# Fitting a minibinder to a strand edge and its neighboring helices

An exposed strand edge poses a particular chemical problem. Its backbone offers hydrogen bonds to almost any partner strand, so a specific fit has to come from side chains, and here those side chains meet a patchwork of greasy, polar and charged surface. Our target is a 3'-5' exonuclease domain-containing protein from Lolium, and our binder is a 64-residue minibinder.

Target sequence: MVNLARTLDFPRSEVYYDVMEKMNFKVVGLDCEFSDPRKGNQRAAVLQLSVAQHTLVFHIVHVDEVPQLLIDFLADKNIRFYDTAIHNDVNMLHTYGIIIPSAINLQQILQNPIPNKQTPSLYDLVNHYIGTSLEKKKMFSYKKNKPPKTVNELEEEALIFGWGDFPLSHKQLQYAALDARLGFELGRRHF

Starting binder: MRILAYFLKFSEDEDGNLSAELVTVGEDDDGNIYTFVQDYSTADDDIDDDDAEFLEFRRDLRNR

Predicted complex (target, then binder):
Amino acid sequence: MVNLARTLDFPRSEVYYDVMEKMNFKVVGLDCEFSDPRKGNQRAAVLQLSVAQHTLVFHIVHVDEVPQLLIDFLADKNIRFYDTAIHNDVNMLHTYGIIIPSAINLQQILQNPIPNKQTPSLYDLVNHYIGTSLEKKKMFSYKKNKPPKTVNELEEEALIFGWGDFPLSHKQLQYAALDARLGFELGRRHF
Amino acid sequence: MRILAYFLKFSEDEDGNLSAELVTVGEDDDGNIYTFVQDYSTADDDIDDDDAEFLEFRRDLRNR
Repeated sequence: MVNLARTLDFPRSEVYYDVMEKMNFKVVGLDCEFSDPRKGNQRAAVLQLSVAQHTLVFHIVHVDEVPQLLIDFLADKNIRFYDTAIHNDVNMLHTYGIIIPSAINLQQILQNPIPNKQTPSLYDLVNHYIGTSLEKKKMFSYKKNKPPKTVNELEEEALIFGWGDFPLSHKQLQYAALDARLGFELGRRHF
Repeated sequence: MRILAYFLKFSEDEDGNLSAELVTVGEDDDGNIYTFVQDYSTADDDIDDDDAEFLEFRRDLRNR
């Protein structure tokens, strides 16, 4: 038990700090994926942290104890953590003993670019403020329109509700890493 | 055995080939920690189409 807090050695923390120092900003993209609400009280199952080309996808629901280095990293008041609806993530992480004093909601600091939509999605914000043709949701069609409907429906269900299971699929990892990276890219451009 | 974490690093080589390094961290029943490293790249002949598309999407973000 004593060594579990060191099992990850959060060995990438030095990389994150080094990259952030070179950028002259301490900015991290943050996201969470949640356990199946049909199987009990929903918990944060996966925590993602992204700095530039580096992403940690942490199976927080599977550890006996959150590593102290990770707790300290998240509690660093000099690091700004960015996400949409980040209050929900912070609340769910609080049950693990995680406190994130500098968590910033992108929807509150960026003007809503979509007329007649009360709350912009992460992709709405990225589309408007960064702008690439490759960020459209159709690149992630695995959620909606893969060929055999019964197979596709089972795959979609697993990609939505299977975050508490391991190993994560390549598509789950890509999805999880992308959303955290988008938070980083928006955050670094706006402080 | 259980999986604790995944570390991803995305990169581009001199020829414009995109790659991801995936490091998986696991724990066995005795509490021993192990790591498993995988790579995939647009230079690989057998790369999955979805993986190649994902790498191209991330390249655009880095360059903006």

Every structure here is predicted, and every effect on binding is computed rather than measured.

In the starting model, the binder's first strand pairs with the target's backbone from Gln53 to His59, while the binder's helix lies along the target helix bearing Gln174, Leu178, Arg181 and Leu182. Each mutant is made from, and compared with, the best design so far, which we call the baseline.

## The helix and the sheet beside it

Binder Phe57 rests against target Leu134 and Leu178, and binder Leu61 against target Leu182. Suppose someone changes phenylalanine 57 to leucine and leucine 61 to tyrosine. Would that be an upgrade for binding?

No, it is a large predicted downgrade. The binder shifts, leaving Leu57 against target Thr132 and Tyr61 against target Arg188. Tyrosine may be too bulky or polar for the spot beside Leu182, though this pair alone cannot assign blame.

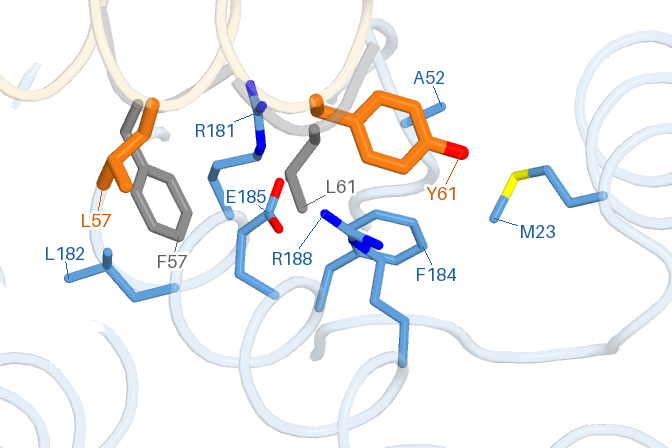
Leucine 61 to tyrosine and phenylalanine 57 to leucine near target Arg181, Leu182 and Arg188, with the old binder laid onto the new pose (old side chains gray, new ones orange, target residues blue). Here and below, any dashes link polar atoms that lie close in one sampled model; the description keeps to bonds found in a majority of the models.

Binder Ile3 touches target Phe166 and Pro167, while binder Tyr40 and Phe54 meet target His170 and Gln174, respectively. Does changing isoleucine 3 to serine, tyrosine 40 to serine and phenylalanine 54 to glutamine improve complementarity?

No, predicted binding worsens greatly, and the binder can no longer be placed reliably. Stripping hydrophobic surface from several places at once probably leaves too little to hold it.

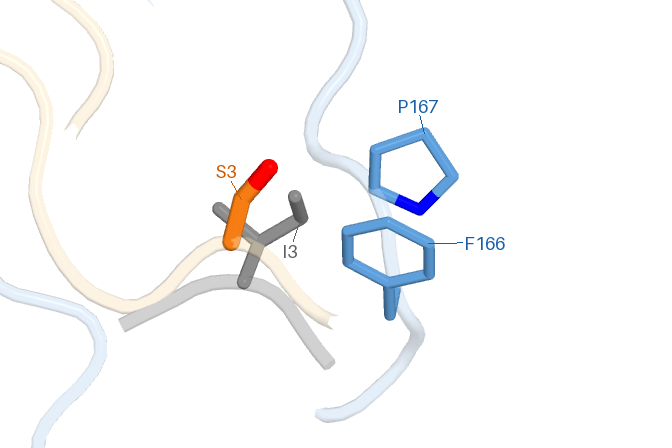
Isoleucine 3 to serine, beside target Phe166 and Pro167.

Say we only have budget for mutants that improve binding. Does phenylalanine 57 to alanine, which removes the ring lying on target Leu134 and Leu178, qualify?

It doesn't; predicted binding is about flat. Ala57 only grazes Leu134, and binder Glu53 picks up a salt bridge to target Lys137. The ring appears dispensable, despite its greasy surroundings.

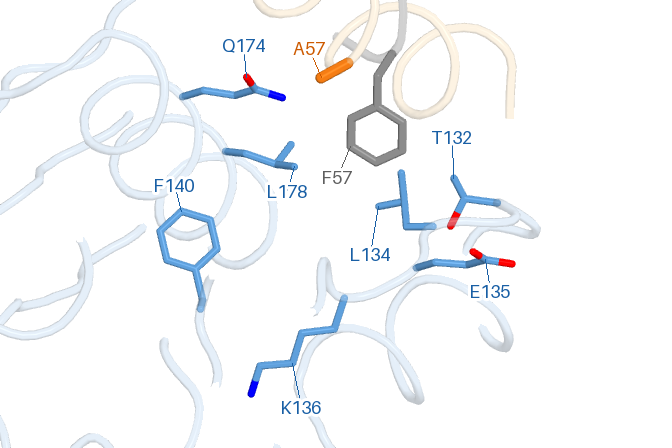
Phenylalanine 57 to alanine, among target Leu134, Phe140 and Leu178.

One helical turn away, binder Glu53 has no lasting contact with the target in the baseline. Would glutamate 53 to aspartate be an upgrade?

No, the prediction is more of a wash. Asp53 also finds no steady partner, and keeping the charge while shortening an unengaged side chain presumably changes little.

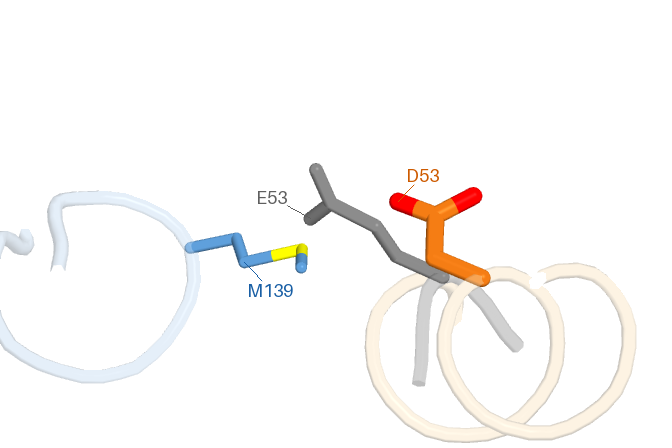
Glutamate 53 to aspartate, with target Met139.

On the binder's third strand, Tyr40 leans on target His170. Does tyrosine 40 to phenylalanine, which removes only a hydroxyl, improve the fit?

No, computed binding worsens. Phe40 reaches target Leu173 and Gln174 as well as His170, but binder Arg58 and Leu61 lose their packing against target Arg181 and Leu182. The local gain may come at the expense of how the helix sits.

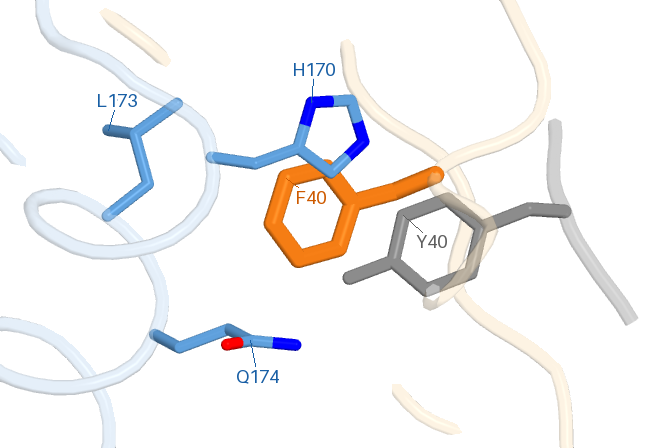
Tyrosine 40 to phenylalanine, beside target His170, Leu173 and Gln174.

## The paired strand and its surroundings

Binder Lys9 lies against target His54, binder Glu27 on the second strand has no steady partner, and binder Phe57 covers target Leu134 and Leu178. Does a mutant with lysine 9 to serine, glutamate 27 to valine and phenylalanine 57 to leucine earn a place in our budget?

It does; predicted binding goes up, and all three edits enter the baseline. Ser9 hydrogen bonds to His54, Leu57 keeps the ring's former partners, and Val27 stays unengaged. A short polar side chain plausibly suits the histidine, but the credit belongs to the group.

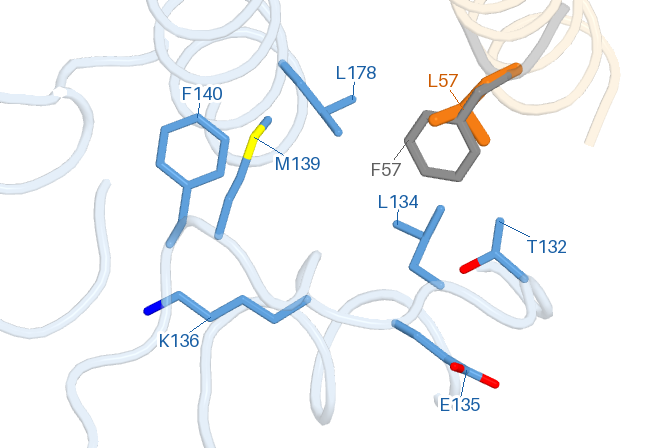
Phenylalanine 57 to leucine, among target Leu134, Met139, Phe140 and Leu178.

Binder Leu4 and Tyr6 pair with the backbone of target His59 and Val57. The leucine also touches target His62 and Val63, while the tyrosine nestles among target Val57, Leu168 and Leu173 and hydrogen bonds to the Leu168 backbone. The binder's terminal Arg64 holds the target around Gly131. Would leucine 4 to glycine, tyrosine 6 to methionine and arginine 64 to glutamate be an upgrade?

No, they are a severe predicted downgrade, with no trustworthy placement of the binder. Glycine may loosen the strand, methionine lacks tyrosine's ring and hydroxyl, and glutamate reverses a charge. Any of these could contribute.

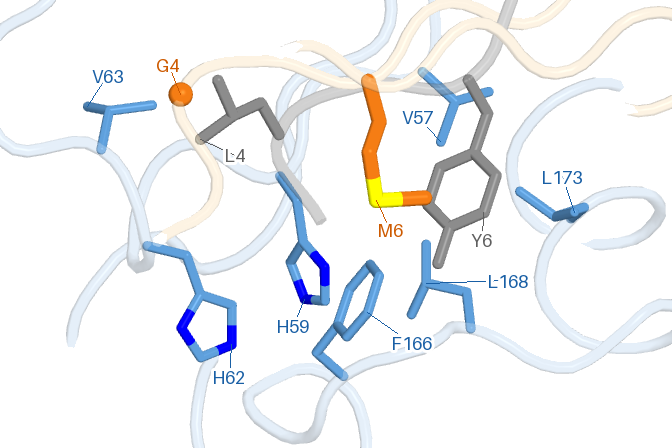
Tyrosine 6 to methionine and leucine 4 to glycine, with target Val57, His59, His62, Leu168 and Leu173.

Farther along that strand, binder Phe10 pairs with the backbone of target Gln53 and rests against the same residue. Does phenylalanine 10 to glutamate improve complementarity?

Yes, modelled binding improves, and Glu10 joins the baseline. It preserves those contacts and adds a salt bridge to target Arg181, while binder Arg58 gains hydrogen bonds to target Thr55, Ala177 and Arg181. A carboxylate probably helps where binder and target arginines crowd together.

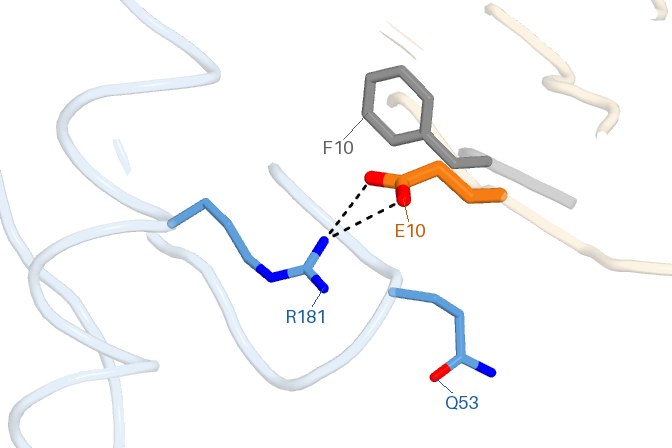
Phenylalanine 10 to glutamate, beside target Gln53 and Arg181.

## Across the sheet and the helix face

Binder Ile3 still meets target Phe166 and Pro167, and binder Phe54 meets target Gln174. Binder Leu61 now touches target Leu182 and Glu185, its backbone bonded to target Arg189. If we pay only for improvements, does the combination of isoleucine 3 to arginine, phenylalanine 54 to methionine and leucine 61 to lysine qualify?

It doesn't; predicted binding falls steeply. The binder moves, Arg3 keeps only Pro167, and neither Met54 nor Lys61 holds a steady contact. Putting charges on hydrophobic patches is a likely cause, although the lost aromatic ring may matter too.

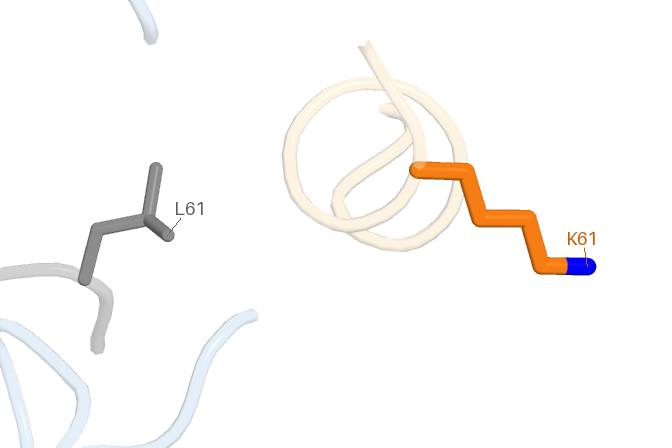
Leucine 61 to lysine, with the old binder laid onto the new pose.

Binder Val27 has no regular partner on the target. Suppose someone reverts valine 27 to glutamate. Is that an upgrade?

No, it computes as roughly a wash. Glu27 comes near the like charge of target Asp64 at no evident cost. This suggests that the earlier gain owes more to Ser9, Leu57 or both. The baseline keeps valine.

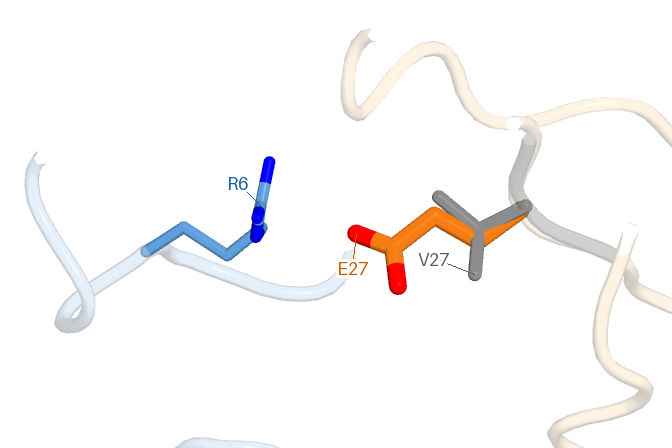
Valine 27 to glutamate, with target Arg6.

Binder Leu8 pairs with the backbone of target Thr55, binder Glu10 bridges to target Arg181, and binder Arg59 on the helix is unengaged. Does changing leucine 8 to isoleucine, glutamate 10 to phenylalanine and arginine 59 to phenylalanine improve the fit?

No, predicted binding worsens. The strand pairing survives, and Phe59 finds target Ile130, Thr132, Leu182 and Glu185, but the salt bridge is gone. That fits the preference already seen for Glu10, though the other edits may share the blame.

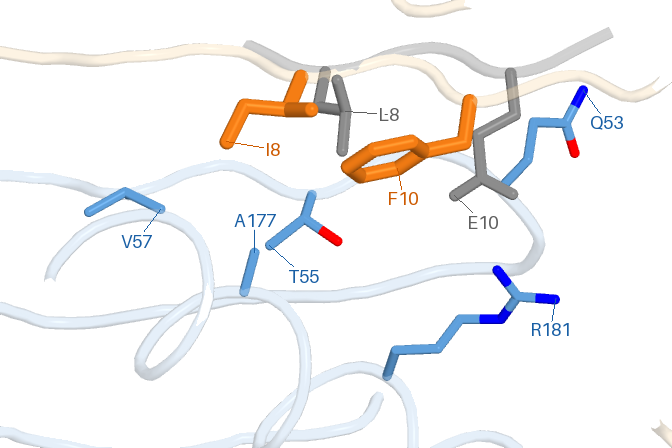
Leucine 8 to isoleucine and glutamate 10 to phenylalanine, with target Gln53, Thr55 and Arg181.

Return to binder Leu61, seated against target Leu182 and Glu185. Is leucine 61 to histidine, on its own, worth our budget?

It isn't; computed binding drops sharply. His61 merely brushes target Glu185 and Arg188, the binder shifts, and its Phe54 leaves target Gln174. This single edit isolates position 61, and the likely lesson is that Leu182 needs an aliphatic partner that a polar ring cannot replace.

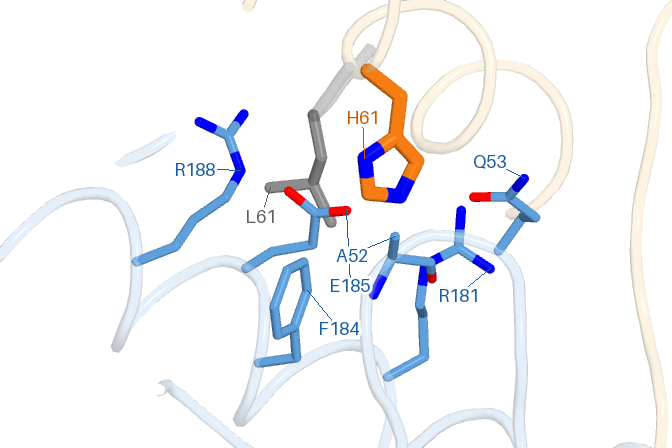
Leucine 61 to histidine near target Arg181, Glu185 and Arg188, with the old binder laid onto the new pose.

Binder Leu8 engages the target through its backbone, by pairing with Thr55. Would leucine 8 to serine be an upgrade?

No, it is a predicted downgrade. Ser8 keeps the pairing, so its own contacts do not explain the loss. Elsewhere, binder Arg58 loses its hydrogen bonds to target Thr55 and Ala177, and binder Ile3 slips off target Phe166. Perhaps leucine supports the binder's own packing and so positions other side chains.

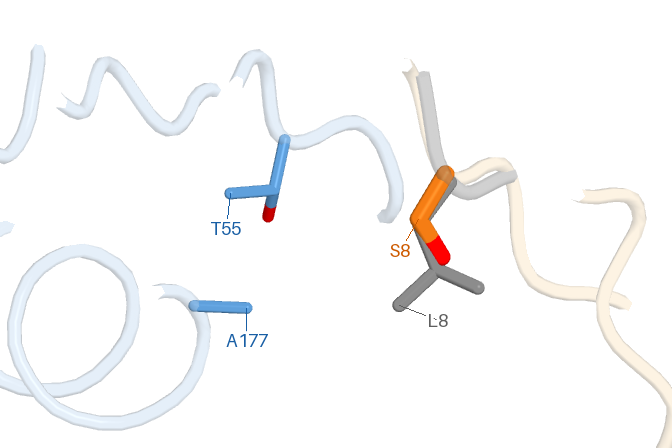
Leucine 8 to serine, beside target Thr55 and Ala177.

On the binder's second strand, Glu21 forms a salt bridge with target Arg12. On its helix, Leu57 and Leu61 cover target Leu134, Leu178 and Leu182. Does changing glutamate 21 to glutamine, leucine 57 to tyrosine and leucine 61 to aspartate improve complementarity?

No, modelled binding is far worse. Gln21 loses the bridge, and Tyr57 moves to target Thr132. Asp61 forms a salt bridge with target Arg181 but sits near the negative charge of target Glu185. The edits are not separated here, yet every mutant that replaces Leu61 has a large predicted loss.

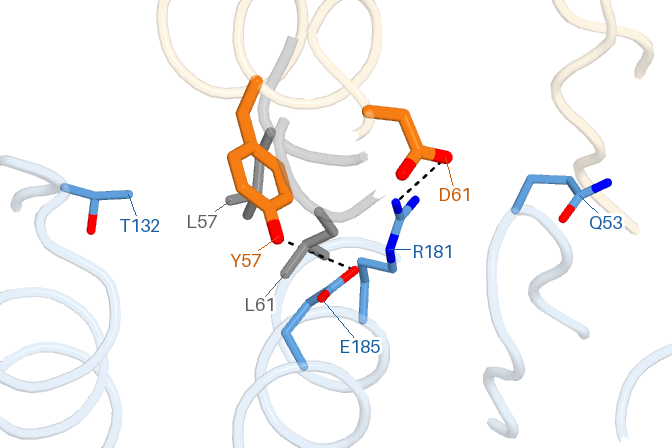
Leucine 61 to aspartate and leucine 57 to tyrosine, with target Thr132, Arg181 and Glu185.

Binder Arg58 hydrogen bonds to target Thr55 and Ala177 and lies against target Arg181, close to its charge. Binder Tyr34, on the third strand, makes no steady contact. Does tyrosine 34 to histidine with arginine 58 to methionine qualify for the budget?

It qualifies; predicted binding rises, and both edits pass into the baseline. Met58 settles against target Leu178 and Arg181, while His34 remains unengaged. Relieving charge repulsion and adding hydrophobic contact plausibly outweigh the lost hydrogen bonds, although neither edit is tested alone.

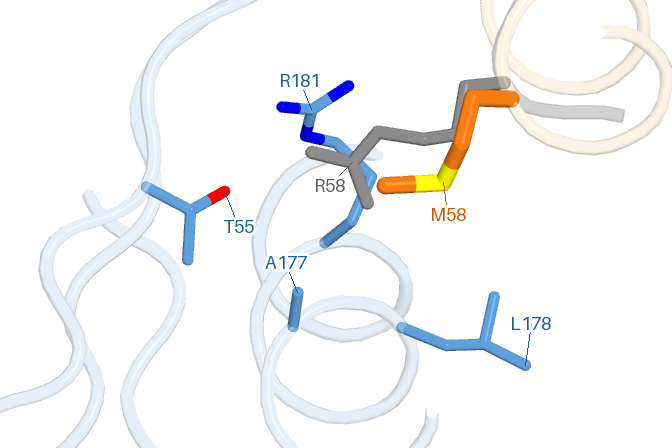
Arginine 58 to methionine, among target Thr55, Ala177, Leu178 and Arg181.

## The strand's ends and the rim

Binder Ile3 sits on target Phe166 and Pro167, binder Leu4 touches the target's own Leu4, His62 and Val63, and binder Ser9 bonds to target His54. Suppose someone changes isoleucine 3 to lysine, leucine 4 to lysine and serine 9 to asparagine. Is that an upgrade?

No, the prediction is a downgrade. Lys3 leaves its old patch for target Val63 and a salt bridge with target Asp9. Lys4 keeps the backbone pairing and touches target His62 and Phe166, both of which binder Arg2 loses. Asn9 still bonds to His54, so the trouble probably lies in the run of positive charges replacing a greasy stretch.

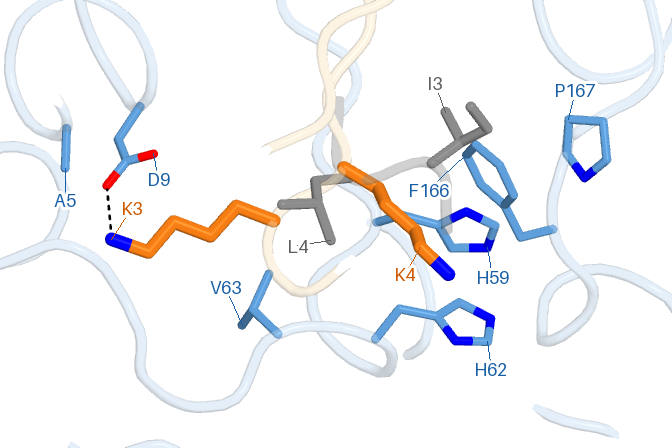
Leucine 4 to lysine and isoleucine 3 to lysine, with target Asp9, His62, Val63 and Phe166.

On the helix, binder Asp50 only skims target Lys171 and Gln174. Does aspartate 50 to histidine improve the fit?

No, computed binding is essentially unchanged. His50 makes just a glancing contact with Gln174, so this position seems to contribute little with either side chain.

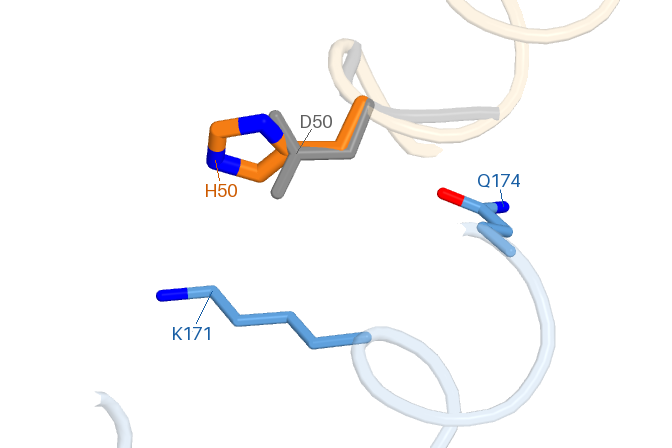
Aspartate 50 to histidine, beside target Lys171 and Gln174.

In the present baseline, binder Glu21 scarcely reaches target Arg12. Does glutamate 21 to serine merit our budget?

It doesn't; predicted binding stays about level. Ser21 has no steady partner, and there is apparently little here to lose.

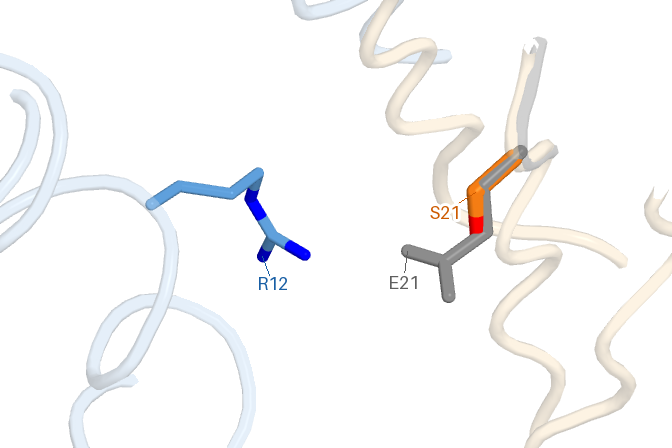
Glutamate 21 to serine, with target Arg12.

## The whole interface

The best design overall carries lysine 9 to serine, phenylalanine 10 to glutamate, glutamate 27 to valine, tyrosine 34 to histidine, phenylalanine 57 to leucine and arginine 58 to methionine. Its interface is modelled with confidence, and its predicted binding is far better than that of the starting binder.

Its sequence: MRILAYFLSESEDEDGNLSAELVTVGVDDDGNIHTFVQDYSTADDDIDDDDAEFLELMRDLRNR

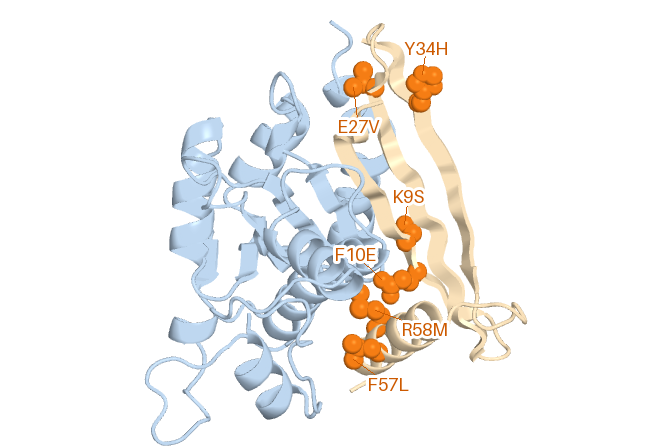
The final complex, with the target pale blue, the binder pale orange and the side chains that differ from the start as orange spheres.

So what does this target want? The predictions favor a binder strand that pairs with target Gln53, Thr55, Val57 and His59. They favor keeping the binder's Ile3, Leu4 and Tyr6 against the surface around target Val63, Phe166 and Leu168, although the evidence comes from combined edits. Farther along the binder strand, they prefer leucine to serine at position 8, accommodate a small hydrogen-bonding residue at 9, and favor glutamate at 10, facing target Arg181.

On the binder's helix, the clearest predicted need is Leu61 against target Leu182. The best design also places Phe54, Leu57 and an uncharged Met58 on that face, though position 57 tolerates alanine. Binder positions 21, 27, 50 and 53 are indifferent to the single edits tried.

The predictions argue against polar or charged replacements for binder Leu61, positive charges at binder positions 3 and 4, and removal of the hydroxyl from binder Tyr40. They also discourage buying a new local contact at the cost of the way the strand and helix sit together on the target.